Scientist: The target is the DUF4174 domain-containing protein from Akkermansiaceae bacterium.

Target sequence: MGYIASILVFITSMACAGEQIADFQWNSRLLVLSGASGEAVARIAADEAGIRERDIKVFVLGGSGAKRFPVPEKLAGEFAERLDPDAGAPMVYLIGKDGRTTLRWPMGEFTLEKLYASIDIMPMRQREMRERGQGAGKPEAP

Starting minibinder: NEDEELLELFLKIMKDMYESGNWEFEKYLEKYKDELEKFGIKDYYDYAKKGKKLVEKYGVPLDELFPD

Predicted starting complex, target first:
């Protein structure tokens, strides 16, 4: 008796609705910088290919690079509530595609190498690389 | 042999992370620090590089073992 209301949700691609964490589930990994350093922002911006390859969307809540990686106001509120960022402790957060798994690094300890290594050994990322032909040297039976 | 021992350790740690629903490598590298140091692994960059090589060498289907 209440089925019809549920159908309205999916005519637009989810890219148009990116104001909630749930809007990214199973499509994107979310990289959230709180108190972002200019060095971290510059390194992320310089490797768009590595970021795009891993389906990462970048958001800066505060600090350097907020104009380059803006956060819609509603989404910023969700990040603040979910992540409870400490205003005095700059951090980098990764929210997995499941919308639940959260990794975090102090800003001074963050590197793209750590980010990519953390993602690339995840089972879902391994499947993505195989299906997209991104894993060099992987044996595949024809 | 040493590669098979390291693979077993790698999969043990992966399973522990999978069952917790949390992929915080630094926490798990500290938890398994003594076992990892036996293989010369001191940070997760070493862990990830060696783990990737073992997965490739033995054809380990991580996405089938640890499905989402």

Colleague: All structures and binding effects here are computed, not measured.

Scientist: What happens when the first candidate changes the binder with F25I and A48F?

Colleague: Predicted affinity falls. In the starting design, our reference, F25 in helix 2 packs against target S118 and I121, and A48 in helix 3 against target A117. Phenylalanine may be too bulky for alanine's place, but the candidate has no reliable pose to show that.

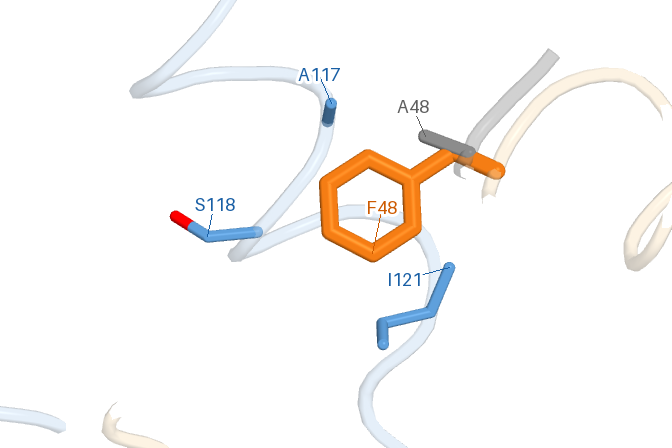
A48F near target A117, S118 and I121, with the old side chain gray, the new one orange and target residues blue. Here and below, any dashes link polar atoms that lie close in one sampled model; the discussion ignores those that don't recur across predictions.

Scientist: What about E26L, A48E and D68E?

Colleague: Predicted binding is much weaker, and the placement is uncertain. E26L removes a negative charge near target E109, but A48E introduces one where alanine meets the target helix, which could be costly. The terminal D68 only grazes target W26 and M124.

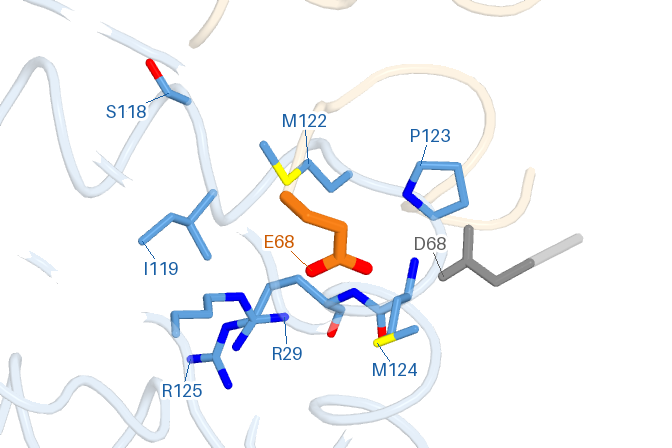
D68E overlaid on the reference pose, near target M122, P123 and M124.

Scientist: And Y44L with D68M?

Colleague: That is a far poorer predicted binder, with no dependable pose. Y44 in helix 3 lies against target K114 and A117 and hydrogen-bonds to the K114 backbone. Leucine lacks both ring and hydroxyl, a plausible cause, though D68M may contribute.

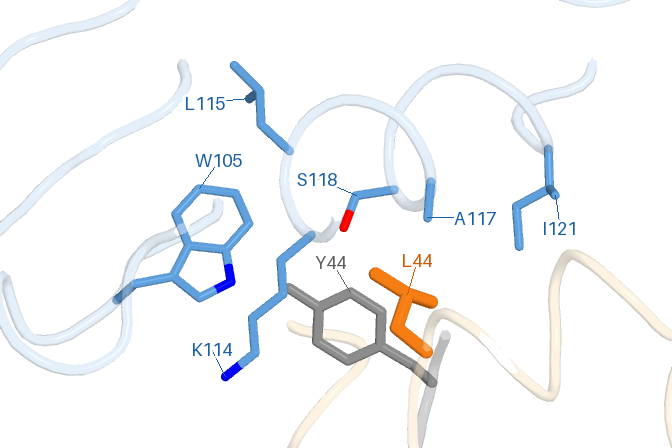
Y44L overlaid on the reference pose, near target K114, A117 and S118.

Scientist: Suppose we combine F25Y, Y47K and A48W.

Colleague: Predicted affinity falls sharply. Y47 has no stable target contact to lose, but F25Y adds a hydroxyl beside target I121, and A48W puts the largest side chain against target A117. Crowding is possible, although the pose is too uncertain to confirm it.

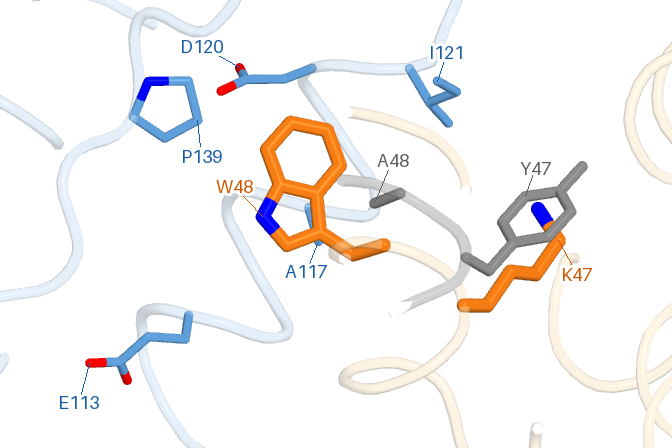
A48W and Y47K near target A117, D120 and I121.

Scientist: How do E24G, F25R and A48Y fare?

Colleague: Predicted binding is weaker, again without a clear pose. Glycine cannot keep the salt bridge from the binder's loop residue E24 to target R104, arginine brings charge to a hydrophobic contact, and tyrosine enlarges position 48. Any of these could matter.

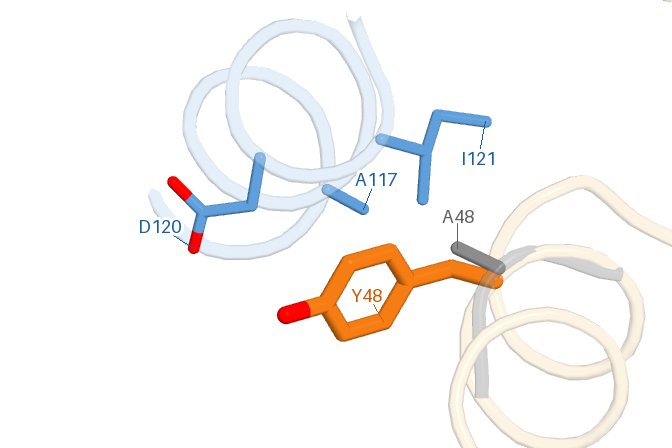
A48Y overlaid on the reference pose, near target A117, D120 and I121.

Scientist: What do E24P, Y47K and D63N do?

Colleague: They make a much poorer predicted binder, which cannot be placed reliably. Two loop acids disappear: E24, paired with target R104, and D63, paired with target R130. Losing both salt bridges may explain it, and proline also restricts the backbone.

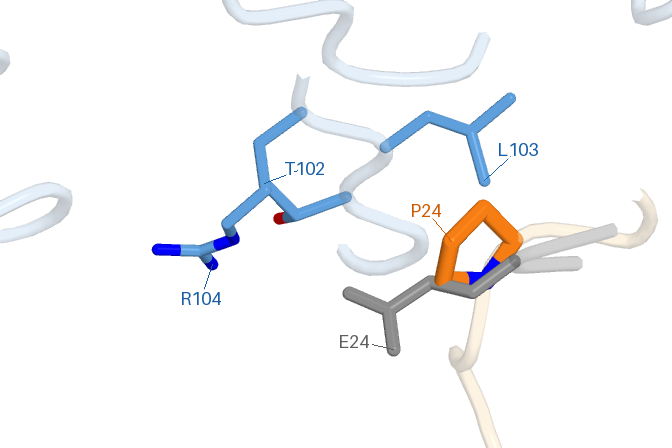
E24P overlaid on the reference pose, near target T102, L103 and R104.

Scientist: Next, E24F, E26L and D68Y?

Colleague: Predicted affinity falls. Three acids become hydrophobic or aromatic, removing the repulsion with target E109 but also the salt bridge to target R104. No trustworthy pose shows whether the new side chains find partners. The starting design remains the reference.

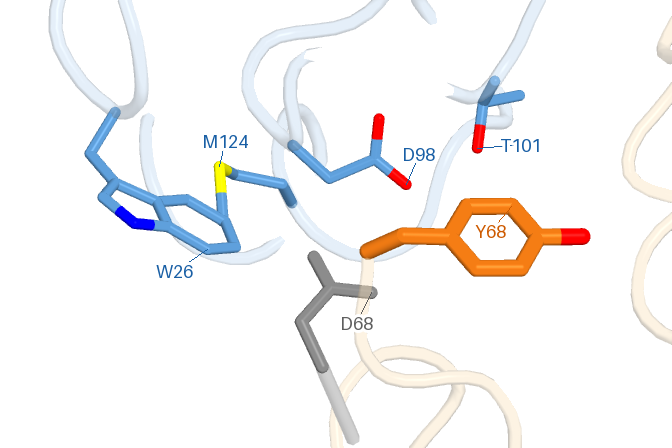
D68Y near target W26, D98, T101 and M124.

Scientist: What about F25H, Y45M and D68S?

Colleague: Predicted affinity rises, and this becomes the reference. The binder shifts: residue 25 moves from target S118 and I121 to M122, and residue 45 in helix 3 from target E113 to K114. S68 only brushes target M124. Binder K49 gains a salt bridge to target E113, binder K52 meets target D120 and I121, and binder E26 leaves target E109. The gain may reflect this new arrangement more than any single side chain.

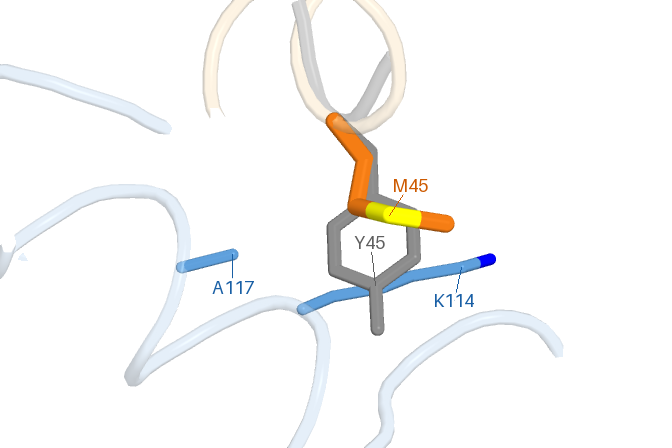
Y45M near target K114 and A117, with the old binder overlaid on the new pose.

Scientist: From there, how about E26D, D63E and S68T?

Colleague: Conservative as these are, predicted binding is weaker. E26 in helix 2 packs against target L103, whereas the shorter aspartate just skims target R104, which may be the cost. E63 preserves the contact with target R127 and the bridge to R130, and T68 stays marginal.

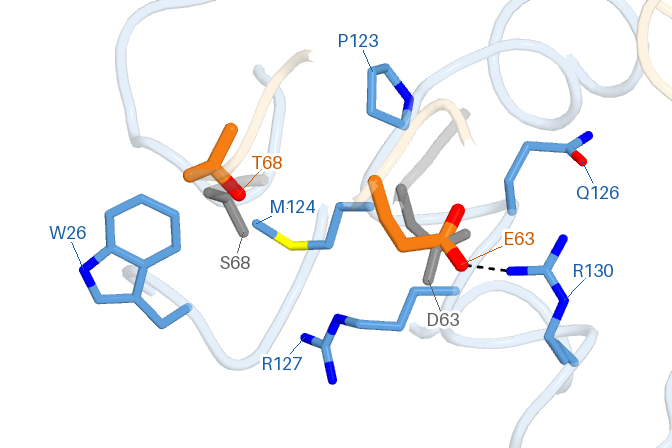
D63E and S68T near target W26, M124, R127 and R130.

Scientist: And F10L, Y47D and D63A?

Colleague: Predicted affinity drops steeply, with no convincing pose. F10 in helix 1 and Y47 in helix 3 both rest on target I121 in the reference. Shrinking one and charging the other probably spoils that hydrophobic cover, while alanine also gives up the bridge to target R130.

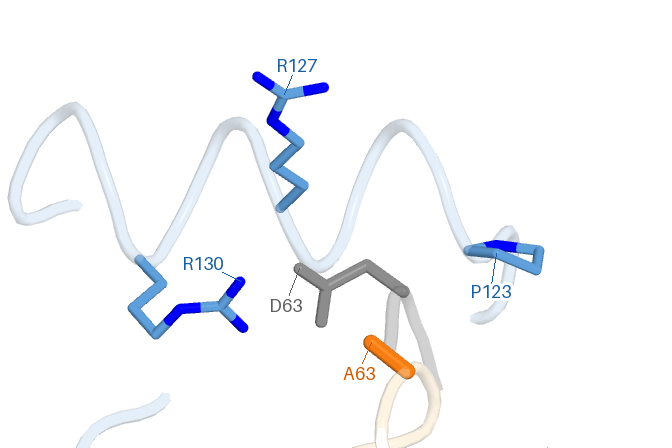
D63A overlaid on the reference pose, near target P123, R127 and R130.

Scientist: What follows from N22Q, K49R and K57Y?

Colleague: Predicted binding is essentially unchanged, so the reference stays. R49 keeps the salt bridge to target E113, and loop residue 22 loses a faint touch on target R100. Y57 in helix 3 newly reaches A141 and P142 at the target's tail. Binder E56 gains a hydrogen bond to target Q126, but binder F66 leaves target P123, so gains and losses may cancel.

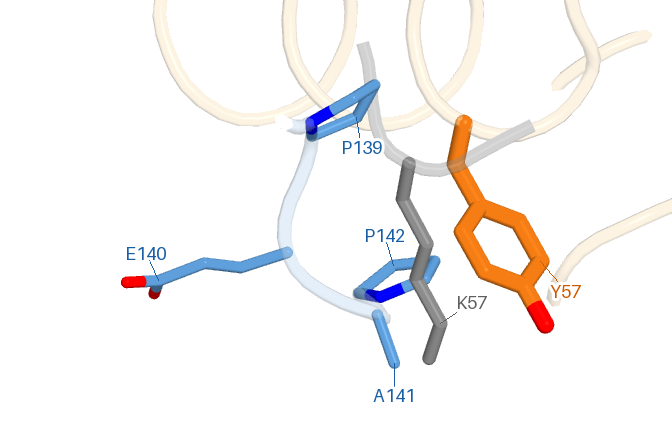
K57Y near target P139, E140, A141 and P142.

Scientist: How about M45Y with K52Q?

Colleague: This is a better predicted binder and the new reference. Methionine meets only target K114, while the restored tyrosine spreads across E113, K114 and A117 and hydrogen-bonds to E113. Q52 in helix 3 keeps target I121 and trades contact with D120 for a hydrogen bond to Q126. Binder Y47 leaves I121 as binder L62 reaches it. Broader packing and the new hydrogen bonds may both help.

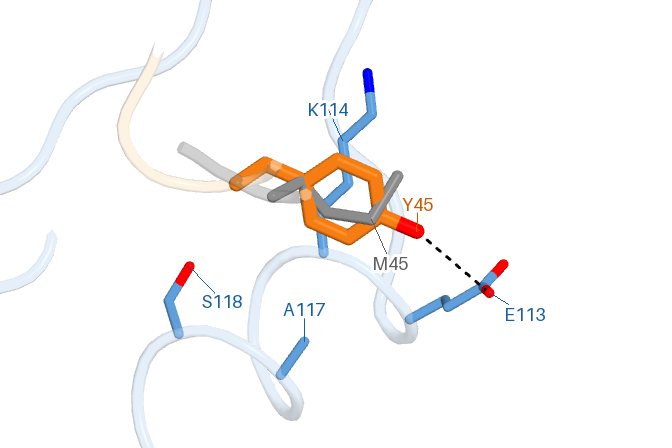
M45Y near target E113, K114, A117 and S118.

Scientist: Then E24D and E26N?

Colleague: Predicted binding is stronger, and both are carried forward. By now E24 has no lasting contact, and E26 holds the salt bridge to target R104. That bridge goes, and the shorter D24 and N26 only lightly touch the target from T101 to R104. However, binder H25 gains a backbone-to-backbone hydrogen bond with target T102, and binder Y44 reaches target I121. Shorter side chains may let the backbone approach this target strand.

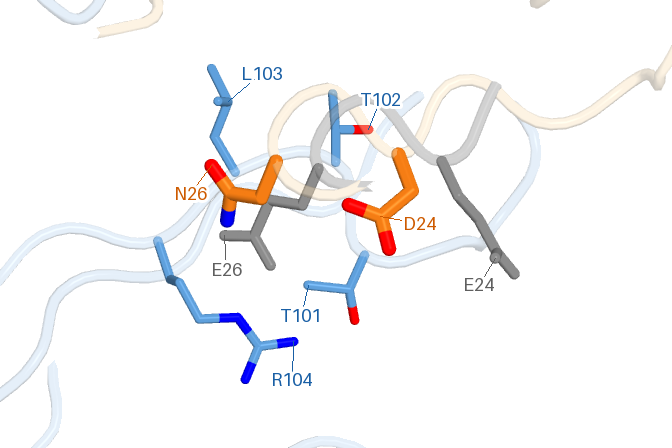
E26N and E24D near target T101, T102, L103 and R104.

Scientist: What happens with H25F, Q52L and V55A?

Colleague: Predicted affinity rises, giving a new reference with a shifted pose. F25 keeps the backbone bond to target T102, and its packing narrows from T102, L103 and M122 to L103 alone. L52 loses the bond to target Q126 but stays on I121, while A55 gives up valine's slight contact with both. Binder Y18 and W23 gain target R100, as F10 leaves target I121 and M14 and W23 leave target P123. Matching hydrophobic side chains to L103 and I121 plausibly helps, though no change is isolated.

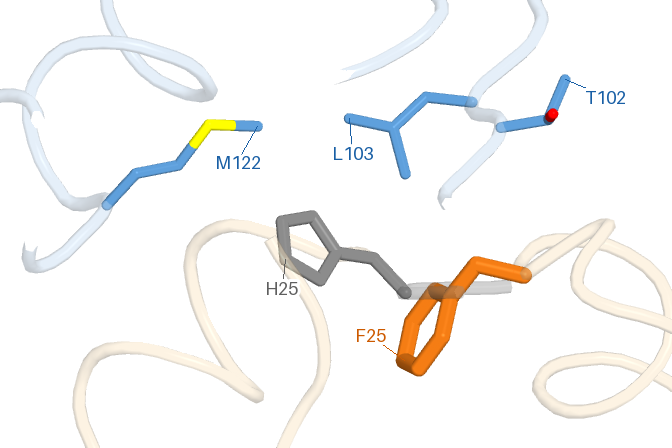
H25F near target T102, L103 and M122.

Scientist: And K49R with F66M?

Colleague: Predicted binding is far weaker, and the pose becomes unreliable. K49 now scarcely reaches target I121, whereas F66 in the binder's last loop packs against target P123. Aromatic rings stack well on proline, so I suspect F66M. K49R appeared earlier in a neutral candidate, although in a different pose.

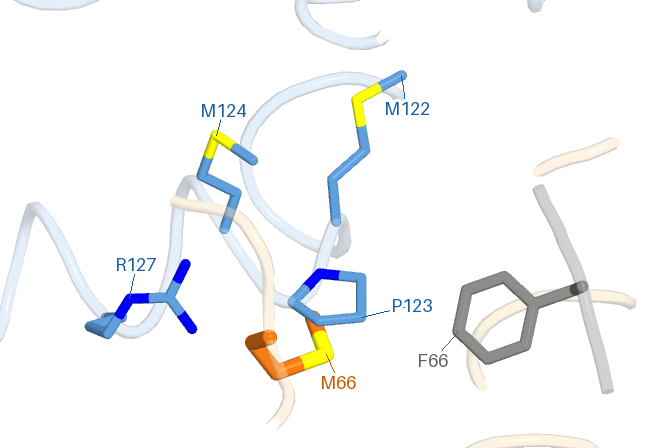
F66M overlaid on the reference pose, near target M122, P123, M124 and R127.

Scientist: What about N26E, P67F and S68Q?

Colleague: The candidate is a poorer predicted binder, despite added contacts. F67 extends from target T101 to R100. Q68 keeps serine's contacts with target T101 and M122 and adds D98, P123 and M124. But E26 loses asparagine's hydrogen bond to the target R104 backbone, and binder Y18 stops packing on R100. Those losses may outweigh the gains.

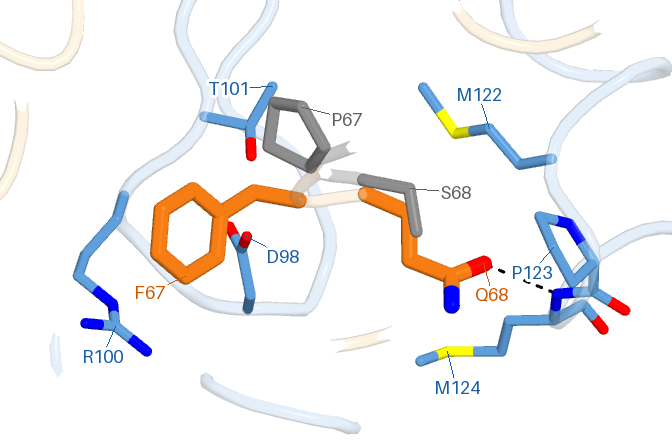
S68Q and P67F near target D98, R100, T101 and M122 to M124.

Scientist: And K49V, L62R and S68T?

Colleague: Predicted affinity falls. V49 gains packing on target I121, but R62, still against target P123, puts positive charge near target R127. T68 moves from target M122 to P123 and loses its backbone hydrogen bond to T101. Binder Y18 and Y44 also lose target R100 and I121, respectively. Repulsion and lost contacts could both contribute.

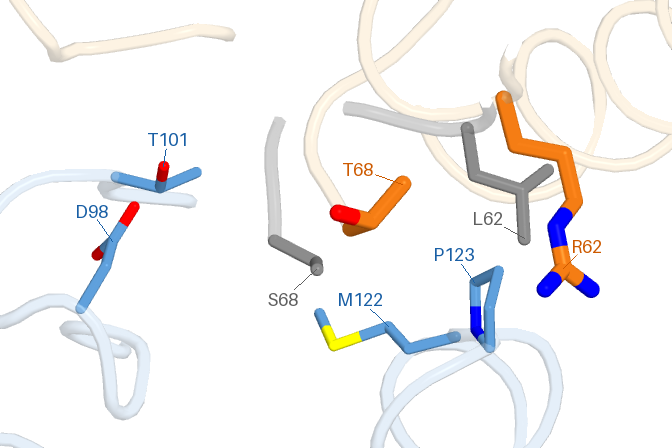
S68T and L62R near target D98, T101, M122 and P123.

Scientist: Which design is best overall?

Colleague: The candidate that introduced H25F, Q52L and V55A. It is a far better predicted binder than the start, with a confidently modelled interface. Its net changes are E24D, E26N, K52L, V55A and D68S.

Final sequence: NEDEELLELFLKIMKDMYESGNWDFNKYLEKYKDELEKFGIKDYYDYAKKGLKLAEKYGVPLDELFPS

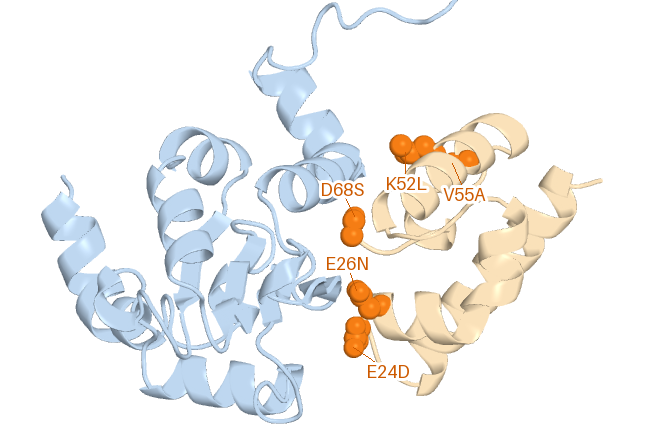
The final complex, with the target pale blue, the binder pale orange and side chains that differ from the start as orange spheres.

Scientist: So what does this target want from a binder?

Colleague: The predictions favor hydrophobic cover around target I121, from aromatic Y44 and Y45, small A48 and aliphatic L52, with L62 and F66 on target P123. They also favor backbone pairing, with binder W23 and F25 bonded to target T102 and the F25 ring on L103. Short polar D24 and N26 hold target R104 through a salt bridge and a hydrogen bond to its backbone. Aromatic Y18 and W23 lie against target R100, while P67 and small S68 sit by target T101.

They argue against bulk or charge at binder position 48, removing the rings at 44 or 66, and positive charge near target R127. Every candidate combines changes, so these single-position preferences remain inferences.